The target is a PTS EIIA type-2 domain-containing protein from Streptomyces, and the binder is a small helical protein of 74 residues.

Target sequence: MLSGYLTEETVSVRLGAGDKEGAIHEMARLLARSGKVADVDELVATALRREEQGTTGLGEEIAIPHAKTDAVTAPVVGFARSAEGIEWGSLDGTRAKLVFMIAVPEAAAGDEHLRILALLSRKLMDTGFRERLTAAADESAVLGVLREVG

Starting binder: SIDELIDQIPEIAKSDEEEAKKFIEKLKKAAKQGEANKEGVKFIIRILIINRDDMDEEIFKEFEELHKEVIKKN

In silico complex, binder last:
């Protein structure tokens, strides 16, 4: 279940950053609230190196920055919402308003992040699900919506 | 179905070219079965593209080309 990777501590209804690099920093700090991030700077660096290979902007106002790094001690996912959206170079040209970060240790990197993405994909295709994430009033409400995944 | 194709993403992301080409043919067939299926196929391709770091470059390019075809045509 996707909700096993997230808590209220790794969810934010207000992503404050104005650009992709700032958003990745903010997301890494959000994930660090889990206690599973041993090195925030290395998590950021790894995620930024991945962005250099090509966008993680999925389209439909969604971005899924990710990192395979031993800077995290266990798989962890964060979610944040941006009201104005962030330019992510997404595959359909939309700005990212729904941002998920996925971080997994190198030892778990085989296919665990892909399994997390498959869980997300099933729900993110549903426009109603995305609308509920957008409309949720606070982090507890967001987590309630995310618990329906899986 | 689209759900069954989603379930194959982890395997396909790490597959060889022969398996990837067979999956591409499944995606093409599903895309012709209606607009909802076409939207699901576009989403699946995008998930694979954003996870390019698990793929051989040749396979990644095949999914990029398929994405261009699916967005262009109707």
């Amino acid at each position: 279940m996707l909700s096993g990777y997230l808590t209220e501590e790794t969810v934010s209804v207000r992503l404050g950053a104005g650009d992709k690099e700032g958003a990745i920093h903010e997301m890494a700090r959000l994930l660090a609230r889990s206690g599973k991030v041993a090195d925030v700077d290395e998590l950021v660096a790894t995620a930024l190196r991945r962005e250099e290979q090509g966008t993680t902007g999925l389209g439909e106002e969604i971005a899924i920055p990710h990192a395979k790094t031993d800077a995290v001690t266990a798989p962890v996912v964060g979610f944040a919402r941006s009201a104005e959206g962030i330019e992510w170079g997404s595959l359909d040209g939309t700005r990212a308003k729904l941002v998920f970060m996925i971080a997994v240790p190198e030892a778990a990197a085989g296919d665990e992040h892909l399994r997390i993405l498959a869980l997300l994909s099933r729900k993110l295709m549903d426009t109603g699900f995305r609308e509920r994430l957008t409309a949720a009033a606070d982090e507890s409400a967001v987590l309630g919506v995310l618990r329906e995944v899986g | 179905s689209i759900d069954e194709l989603i379930d194959q993403i982890p395997e396909i992301a790490k597959s060889d070219e022969e398996e990837a080409k067979k999956f591409i043919e499944k995606l093409k067939k599903a895309a012709k079965q209606g607009e909802a299926n076409k939207e699901g196929v576009k989403f699946i391709i995008r998930i694979l593209i954003i996870n390019r770091d698990d793929m051989d470059e040749e396979i990644f390019k095949e999914f990029e080309e398929l994405h261009k075809e699916v967005i262009k045509k109707n």

All structures and binding outcomes on this page were computed; none of them was measured in a laboratory.

The first candidate carried K14D, F43R and I50F. Binding of the target by this binder after K14D, F43R and I50F was predicted to deteriorate, and by a large margin, so the starting design remained the parent. In the parent, K14 on helix 1 hydrogen-bonded to the target's G110 backbone, while F43 and I50 on helix 3 packed against the target's L58 and its neighbours. D14 sat only loosely near G110 and D111. R43 gained a salt bridge to E60 but came close to another positive charge, R130. F50 kept its backbone hydrogen bond to R50 and still packed on T56 and L58, but no longer on I64. A likely factor is that D14 put a negative charge beside the target's acidic D111.

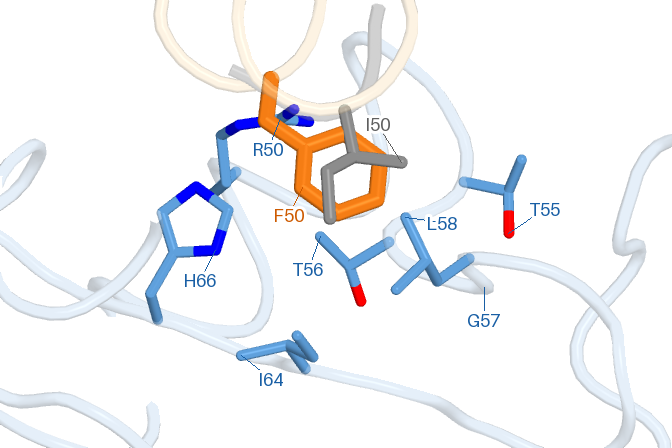
I50F on the binder, with the old side chain in gray, the new one in orange and target residues including R50, T56, L58 and I64 in blue. Only one of the repeated predictions is pictured each time, with dashes for its possible hydrogen bonds; a bond that most other predictions lack is treated as absent in the text.

The next candidate combined D7W with I47Y. Here's my read on D7W and I47Y: probably a large loss in predicted affinity, and the parent stayed as it was. D7, on helix 1, had formed a salt bridge with the target's R122; W7 packed on R122 and L119 instead. On helix 3, Y47 kept I47's contacts with L58, L117 and S121 and added I64. The contacts at 47 therefore show no obvious fault, and the clearer cost is probably the lost charge pairing, since tryptophan cannot neutralise an arginine.

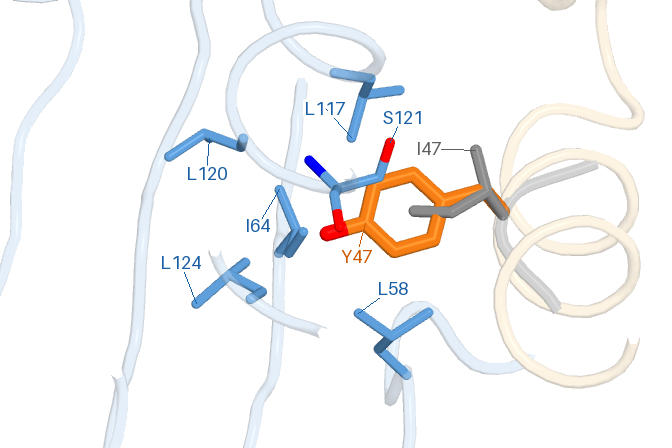
I47Y on the binder, beside target residues L58, I64, L117 and S121.

R46F, I49L and R52E came next, all on helix 3. Following R46F, I49L and R52E, binding to the target was predicted to be greatly reduced; the parent was kept. R46 had packed on the target's L58 and L91 and paired with D92. F46 packed on T56, G57, L58 and I64, but had no charge to offer D92. L49 lost I49's contact with L91, and E52 packed on R50 in place of R52's hydrogen bond to the Q53 backbone. On helix 1, P10 and A13 also came away from L114. Losing the positive charge at 46 probably contributed, though three mutations came together.

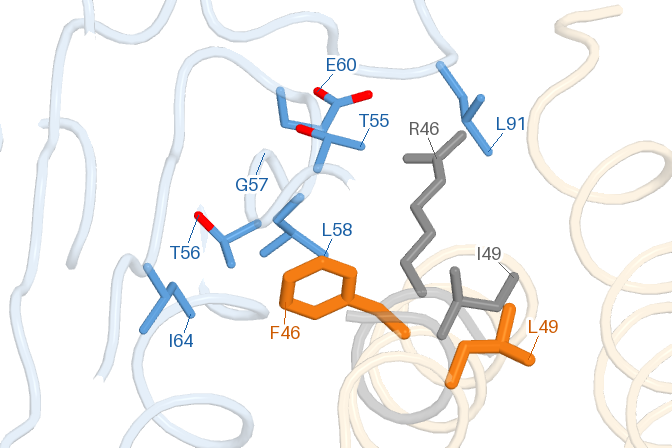
R46F and I49L on the binder, with target residues T56, L58, I64 and L91.

Another helix 3 set followed: I49V, I50F and R52L. There is reason to expect that I49V, I50F and R52L make binding to the target much weaker, on the predictions, so the parent did not change. It had I49 against the target's L91, I50 against T56, L58 and I64, and R52 packed on Q53 and hydrogen-bonded to its backbone. For the candidate, the model could not place the binder reliably, so there are no new contacts to interpret. The cause stays open, although R52L certainly removed a charged, hydrogen-bonding side chain.

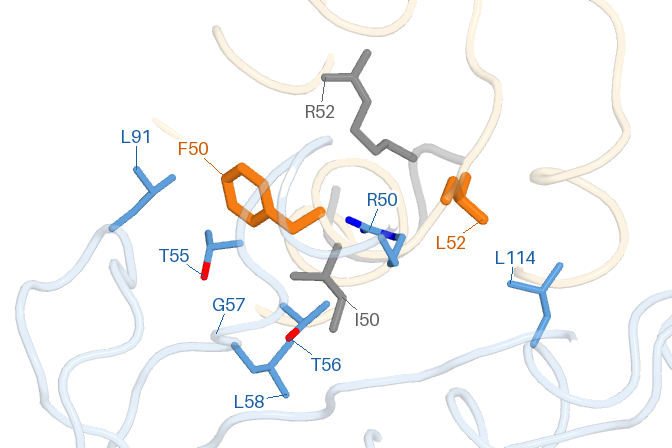
I50F and R52L on the binder, near target residues R50, T56, L58 and L114.

The following candidate carried F43Y, D54E and H67Y. The binder with F43Y, D54E and H67Y was predicted to outbind the running best, and it became the new parent. Y43 still packed on the target's L58, S121 and M125, and its side chain added a hydrogen bond to the S121 backbone. E54 kept the salt bridge to K68 and packed on H113 and L114, where D54 had hydrogen-bonded to H113. Y67, on helix 4, stayed on L91 as H67 had. Nearby, R46 exchanged its D92 salt bridge for one with E60. The tyrosine hydroxyl at 43 is a plausible source of the gain, but the three mutations were not separated.

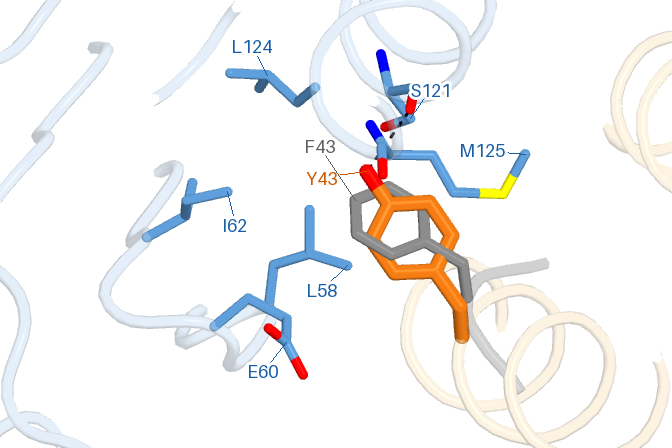
F43Y on the binder, with target residues L58, E60, S121 and M125.

S1G and D53E were then made on that parent. Incorporating S1G and D53E was predicted to boost affinity, and this candidate took over as the parent. Residue 1, in the loop before helix 1, had no steady contact with the target as either serine or glycine. At 53, on helix 3, glutamate kept everything aspartate had: packing and a salt bridge with the target's R50, and a hydrogen bond to H66. The contacts alone do not explain the improvement. Glutamate's longer side chain may suit the pairing with R50 better, but that is only an inference.

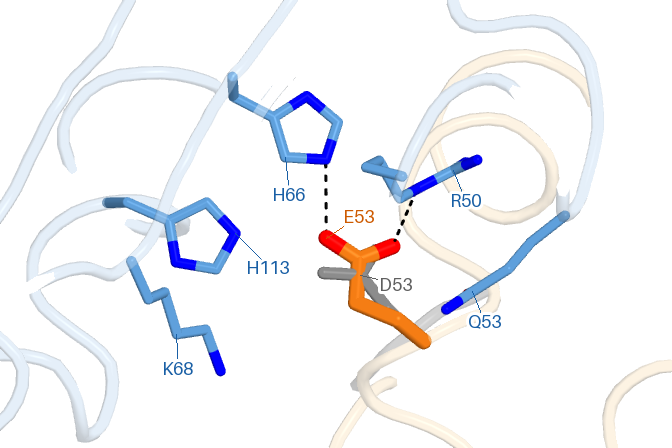
D53E on the binder, with target residues R50, Q53, H66 and K68.

Three neighbouring positions changed in the next candidate: R52P, E53A and E54K. Binding of the target by this binder after R52P, E53A and E54K was predicted to deteriorate severely, leaving the parent in place. P52 gave up the hydrogen bond to the Q53 backbone and packed on the target's H66, H113 and L114. A53 packed on L114 but could no longer pair with R50. K54 had no steady contact, whereas E54 had bridged K68. The most direct explanation is charge: lysine at 54 would repel the target's lysine rather than attract it.

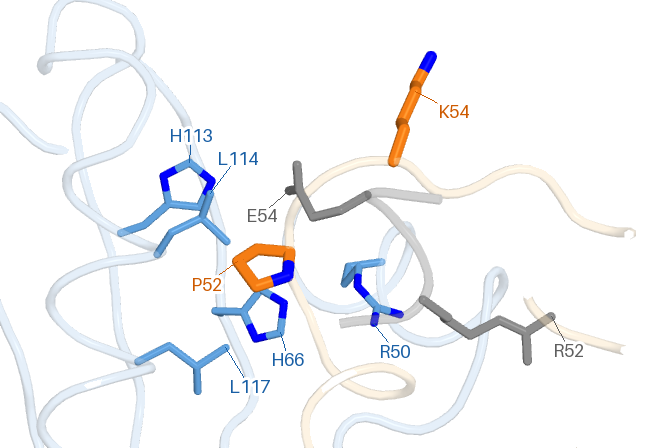
R52P and E54K, with the old binder laid onto the new pose, near target residues R50, H66, H113 and L114.

The next set was A13F, E53K and E54M. Here's my read on A13F, E53K and E54M: probably a large loss in predicted affinity, with no change of parent. F13, on helix 1, packed on the target's L114, just as A13 had. K53 exchanged E53's salt bridge with R50 for a hydrogen bond and packing on Q53. M54 still packed on L114 but lost the salt bridge to K68. P10 also came away from L114. The likely problem is that this candidate removed two acids facing the target's basic residues and put a lysine near R50.

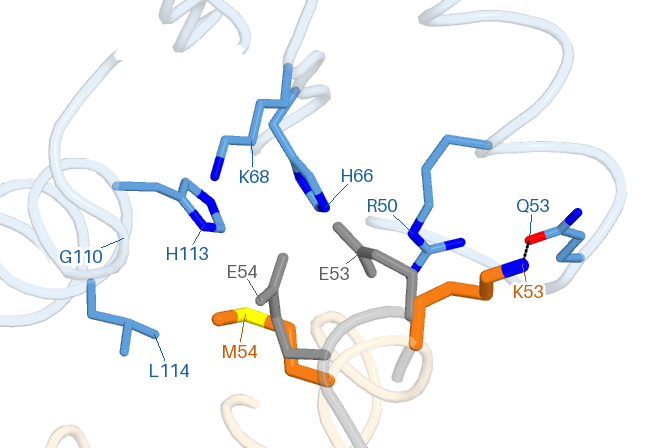
E54M and E53K on the binder, with target residues R50, Q53, K68 and L114.

P10E, I47T and R52I formed the next candidate. Following P10E, I47T and R52I, binding to the target was predicted to be greatly reduced, and the parent was retained. P10, on helix 1, had packed on the target's L114, R115 and A118; E10 only hovered near D111, L114 and R115. T47 made loose contact with L117, A118 and S121, where I47 had packed firmly on L58, L117 and S121. I52 lost R52's hydrogen bond to the Q53 backbone. New salt bridges from K14 to D111 and from K42 to E60 did not make up for this. Smaller, more polar threonine was probably a poor replacement for isoleucine against L58 and L117.

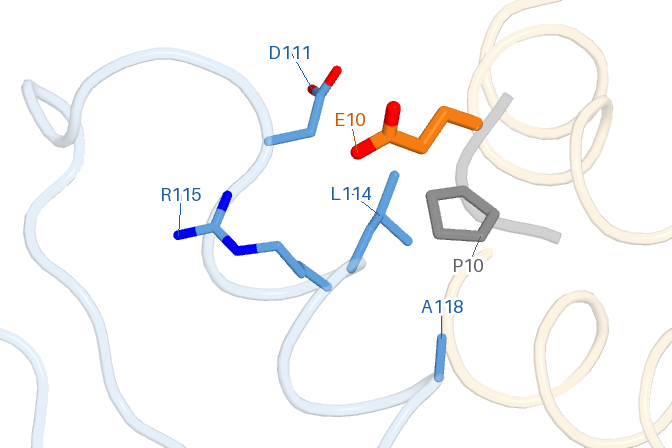
P10E on the binder, near target residues D111, L114, R115 and A118.

I47F and E53L were tried together next. There is reason to expect that I47F and E53L make binding to the target much weaker, again by prediction, so the parent stood. F47 packed on the target's A118 and S121 but lost I47's contacts with L58 and L117. L53 sat loosely near R50 and Q53, without E53's salt bridge to R50 or hydrogen bond to H66. R52 also lost its hydrogen bond to the Q53 backbone. Leucine's lack of charge opposite R50 probably mattered, but the share belonging to I47F is unknown.

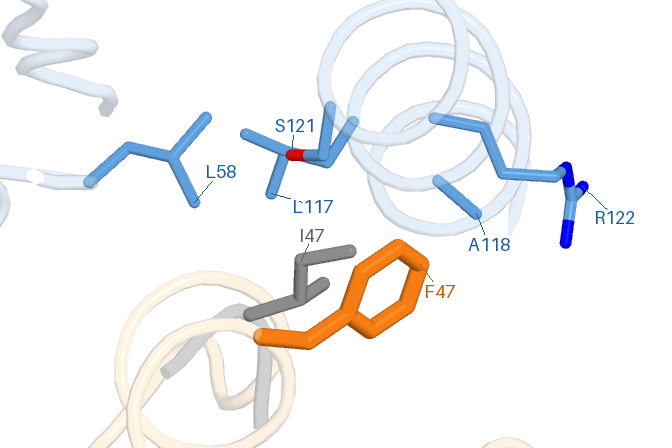
I47F on the binder, with target residues L58, L117, A118 and S121.

The next candidate had D3R, I47Y and E53I. The binder with D3R, I47Y and E53I was predicted to underperform the running best by a wide margin, and the parent was unchanged. D3, on helix 1, had formed a salt bridge with the target's R122; R3 made no steady contact. Y47 kept only S121, and I53 packed on H113 and L114 instead of pairing with R50. The whole pose shifted, and D7 lost its own salt bridge to R122. Placing an arginine where an acid had faced R122 probably introduced repulsion, though the shift blurs the individual effects.

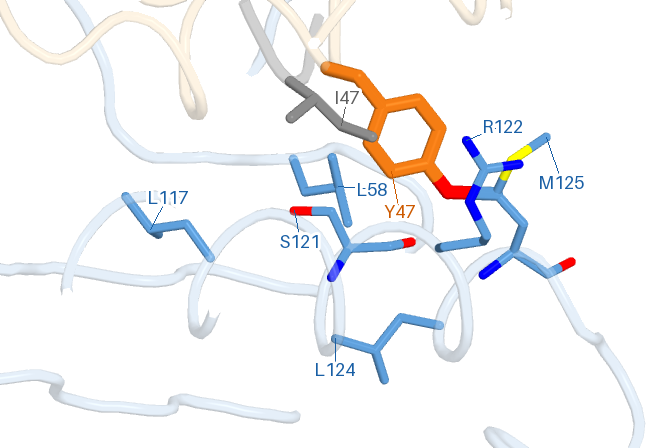
I47Y on the binder, near target residues L58, L117, S121 and R122.

I50H and R52W followed on helix 3. Incorporating I50H and R52W was predicted to reduce affinity strongly, so the parent remained. There, I50 packed on the target's T56, L58 and I64 while its backbone hydrogen-bonded to R50 and H66, and R52 packed on Q53 and hydrogen-bonded to its backbone. The candidate's placement on the target was too uncertain to compare contacts. Histidine is more polar than isoleucine and so probably a weaker partner for L58 and I64, but the prediction does not show this directly.

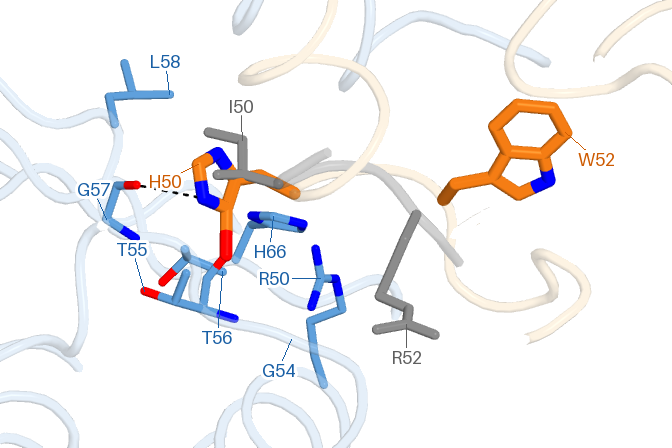
I50H and R52W on the binder, with target residues R50, T56, L58 and H66.

D7Q was next paired with G40Y. Binding of the target by this binder after D7Q and G40Y was predicted to deteriorate markedly, and the parent was kept. Q7 had no steady contact with the target, while D7 had bridged R122. G40, on helix 3, had only been near M125, and Y40 settled against nothing. Contacts from I2 to M125, D3 to R122 and E54 to K68 also disappeared. A neutral glutamine cannot replace aspartate's charge pairing with R122, which probably accounts for part of the loss.

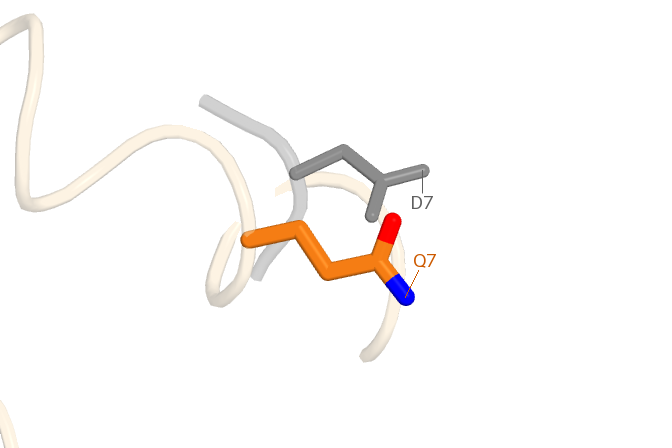
D7Q on the binder, with the old binder laid onto the new pose and no target residue close enough to be drawn.

The next candidate carried I2F, N51A and K73N. Here's my read on I2F, N51A and K73N: probably a gain in predicted affinity, and it became the parent. F2, on helix 1, packed on the target's M125 as I2 had. On helix 3, A51 gave up N51's hydrogen bond to H113 and sat loosely near R50, L114 and L117. Residue 73, on helix 4, made no steady contact before or after. Meanwhile, I50 added packing on G57 and L117. The smaller alanine may have allowed a closer fit there, but the contacts do not establish which mutation helped.

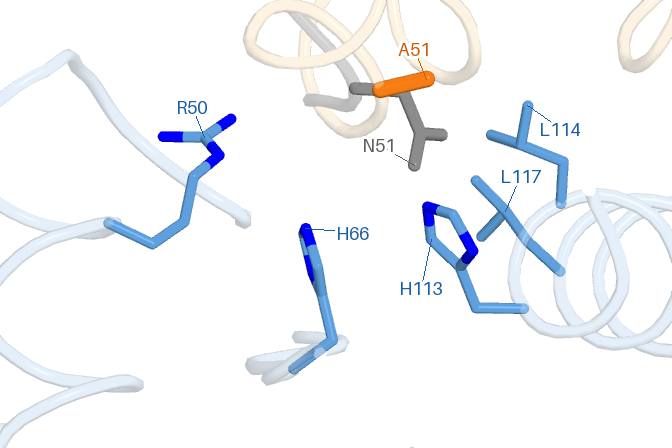
N51A on the binder, near target residues R50, H113, L114 and L117.

I6M, E35K and I47V were made on this new parent. Following I6M, E35K and I47V, binding to the target was predicted to be reduced, plainly but less drastically than in most of the losing candidates so far; the parent stayed. M6, on helix 1, packed on the target's S121 and R122, losing I6's contacts with A118 and M125. V47 packed on L117 and S121 as I47 had, and also on L58. Residue 35 touched nothing either way. I50 lost its contact with G57. The poorer packing at position 6 is the most visible cost, though it cannot be isolated.

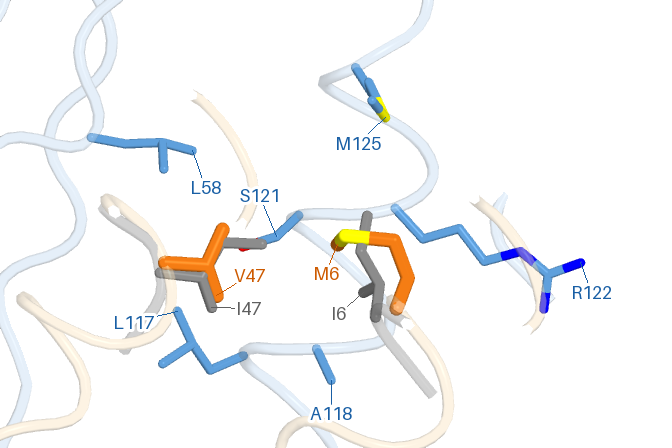
I6M and I47V on the binder, with target residues L58, A118, R122 and M125.

F2H, P10I and E54D came next. There is reason to expect that F2H, P10I and E54D make binding to the target much weaker, as predicted, and the parent held. H2 packed on the target's R122 rather than M125. I10 was only loosely near D111 and R115, without P10's packing on L114 and A118. D54 lost both the salt bridge to K68 and the hydrogen bond to H113. The pose had shifted, which may explain why D54 failed here although aspartate had bridged K68 in the starting design.

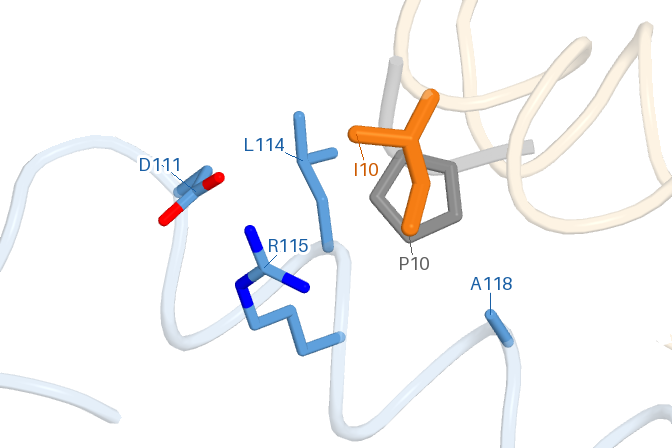
P10I on the binder, near target residues D111, L114, R115 and A118.

The following pair was F2N and R46Q. The binder with F2N and R46Q was predicted to underperform the running best by a large margin, so the parent did not move. N2 still packed on the target's M125, and Q46 kept both R46's packing on L58 and its side-chain hydrogen bond to the L58 backbone. E53 lost its hydrogen bond to H66, and R52 its packing on R50. These changes look small beside the predicted loss. Polar asparagine is probably a poorer match for M125 than phenylalanine, but that is only a partial explanation.

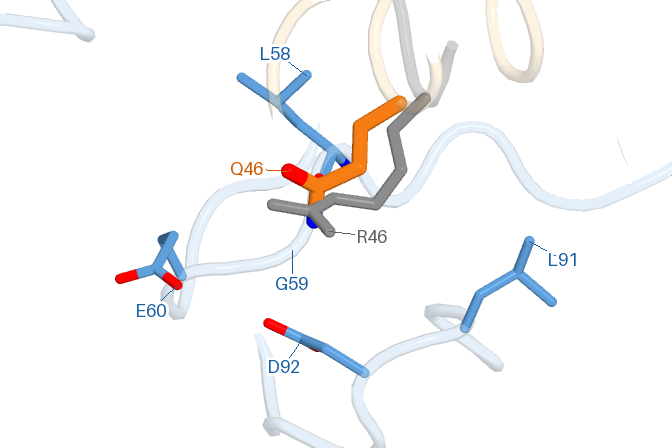
R46Q on the binder, with target residues L58, E60, L91 and D92.

F2Y, I50V and E53K were combined next. Incorporating F2Y, I50V and E53K was predicted to reduce affinity strongly, leaving the parent in place. Y2 packed on the target's M125 as F2 had. V50 kept its backbone hydrogen bonds to R50 and H66 but lost packing on G57 and I64. K53 sat loosely near R50, Q53 and K68, without E53's salt bridge. Lysine there faced two positive charges, so repulsion is a likely contributor.

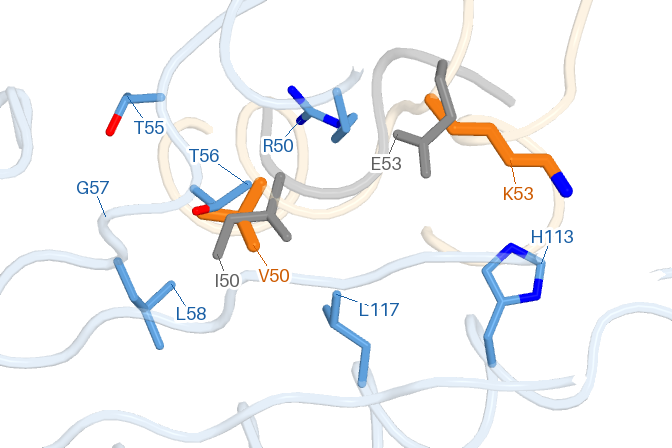
I50V and E53K on the binder, near target residues R50, T56, G57 and L58.

The last candidate carried I6T and K14H. Binding of the target by this binder after I6T and K14H was predicted to deteriorate badly, and the parent stood. T6 kept packing on the target's R122 but lost A118 and M125. H14 sat loosely near G110, D111 and L114, without K14's hydrogen bond to the G110 backbone. I47 and I50 also lost contacts, with L117 and G57 respectively. Threonine is smaller and more polar than isoleucine, which probably weakened the packing around position 6.

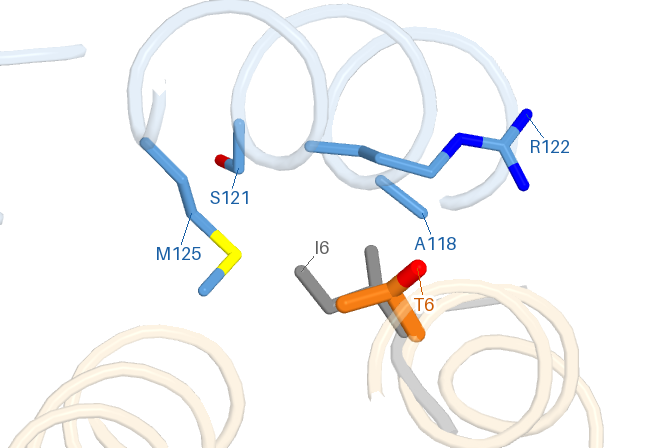
I6T on the binder, with target residues A118, S121, R122 and M125.

The overall best was therefore the parent that brought in I2F, N51A and K73N, on top of S1G, D53E, F43Y, D54E and H67Y. It was predicted to bind far better than the starting design.

Final binder: GFDELIDQIPEIAKSDEEEAKKFIEKLKKAAKQGEANKEGVKYIIRILIIAREEMDEEIFKEFEELYKEVIKNN

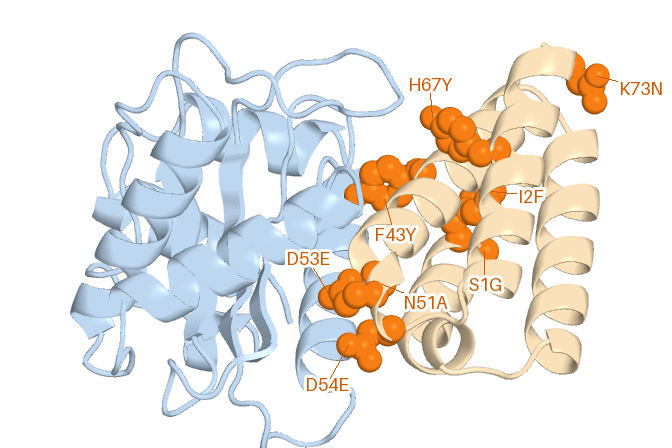
The whole final complex, with the target in pale blue, the binder in pale orange and the side chains that differ from the start as orange spheres.

Taken together, the predictions favor a binder that meets this target with greasy side chains in the middle and acids facing its basic residues. On helix 3, I47 and I50 pack around the target's L58, L117 and I64. Every replacement tried there, larger, smaller or more polar, came in a losing candidate, so isoleucine looks the safest choice, although none was tested alone. Position 43 favors an aromatic residue, with tyrosine in the best design and arginine in a losing one.

Acids are favored at 53 and 54, opposite R50 and K68. Glutamate is the choice at both, while lysine and uncharged residues there appeared only in losing candidates. On helix 1, D3 and D7 face R122 and are best left acidic. R52 and K14 reach the target's backbone at Q53 and G110, and every substitute for either came in a losing set. R46 also looks worth keeping, though the contacts explain its role less well.

Elsewhere on helix 1, position 2 favors a greasy residue against M125, position 6 favors isoleucine, and P10 packs well near L114. Position 51 tolerated a small alanine. The main things to avoid are positive charges facing R50, K68 or R122, and polar replacements in the greasy centre. Because mutations nearly always came in groups, these are leanings rather than proven rules for single positions.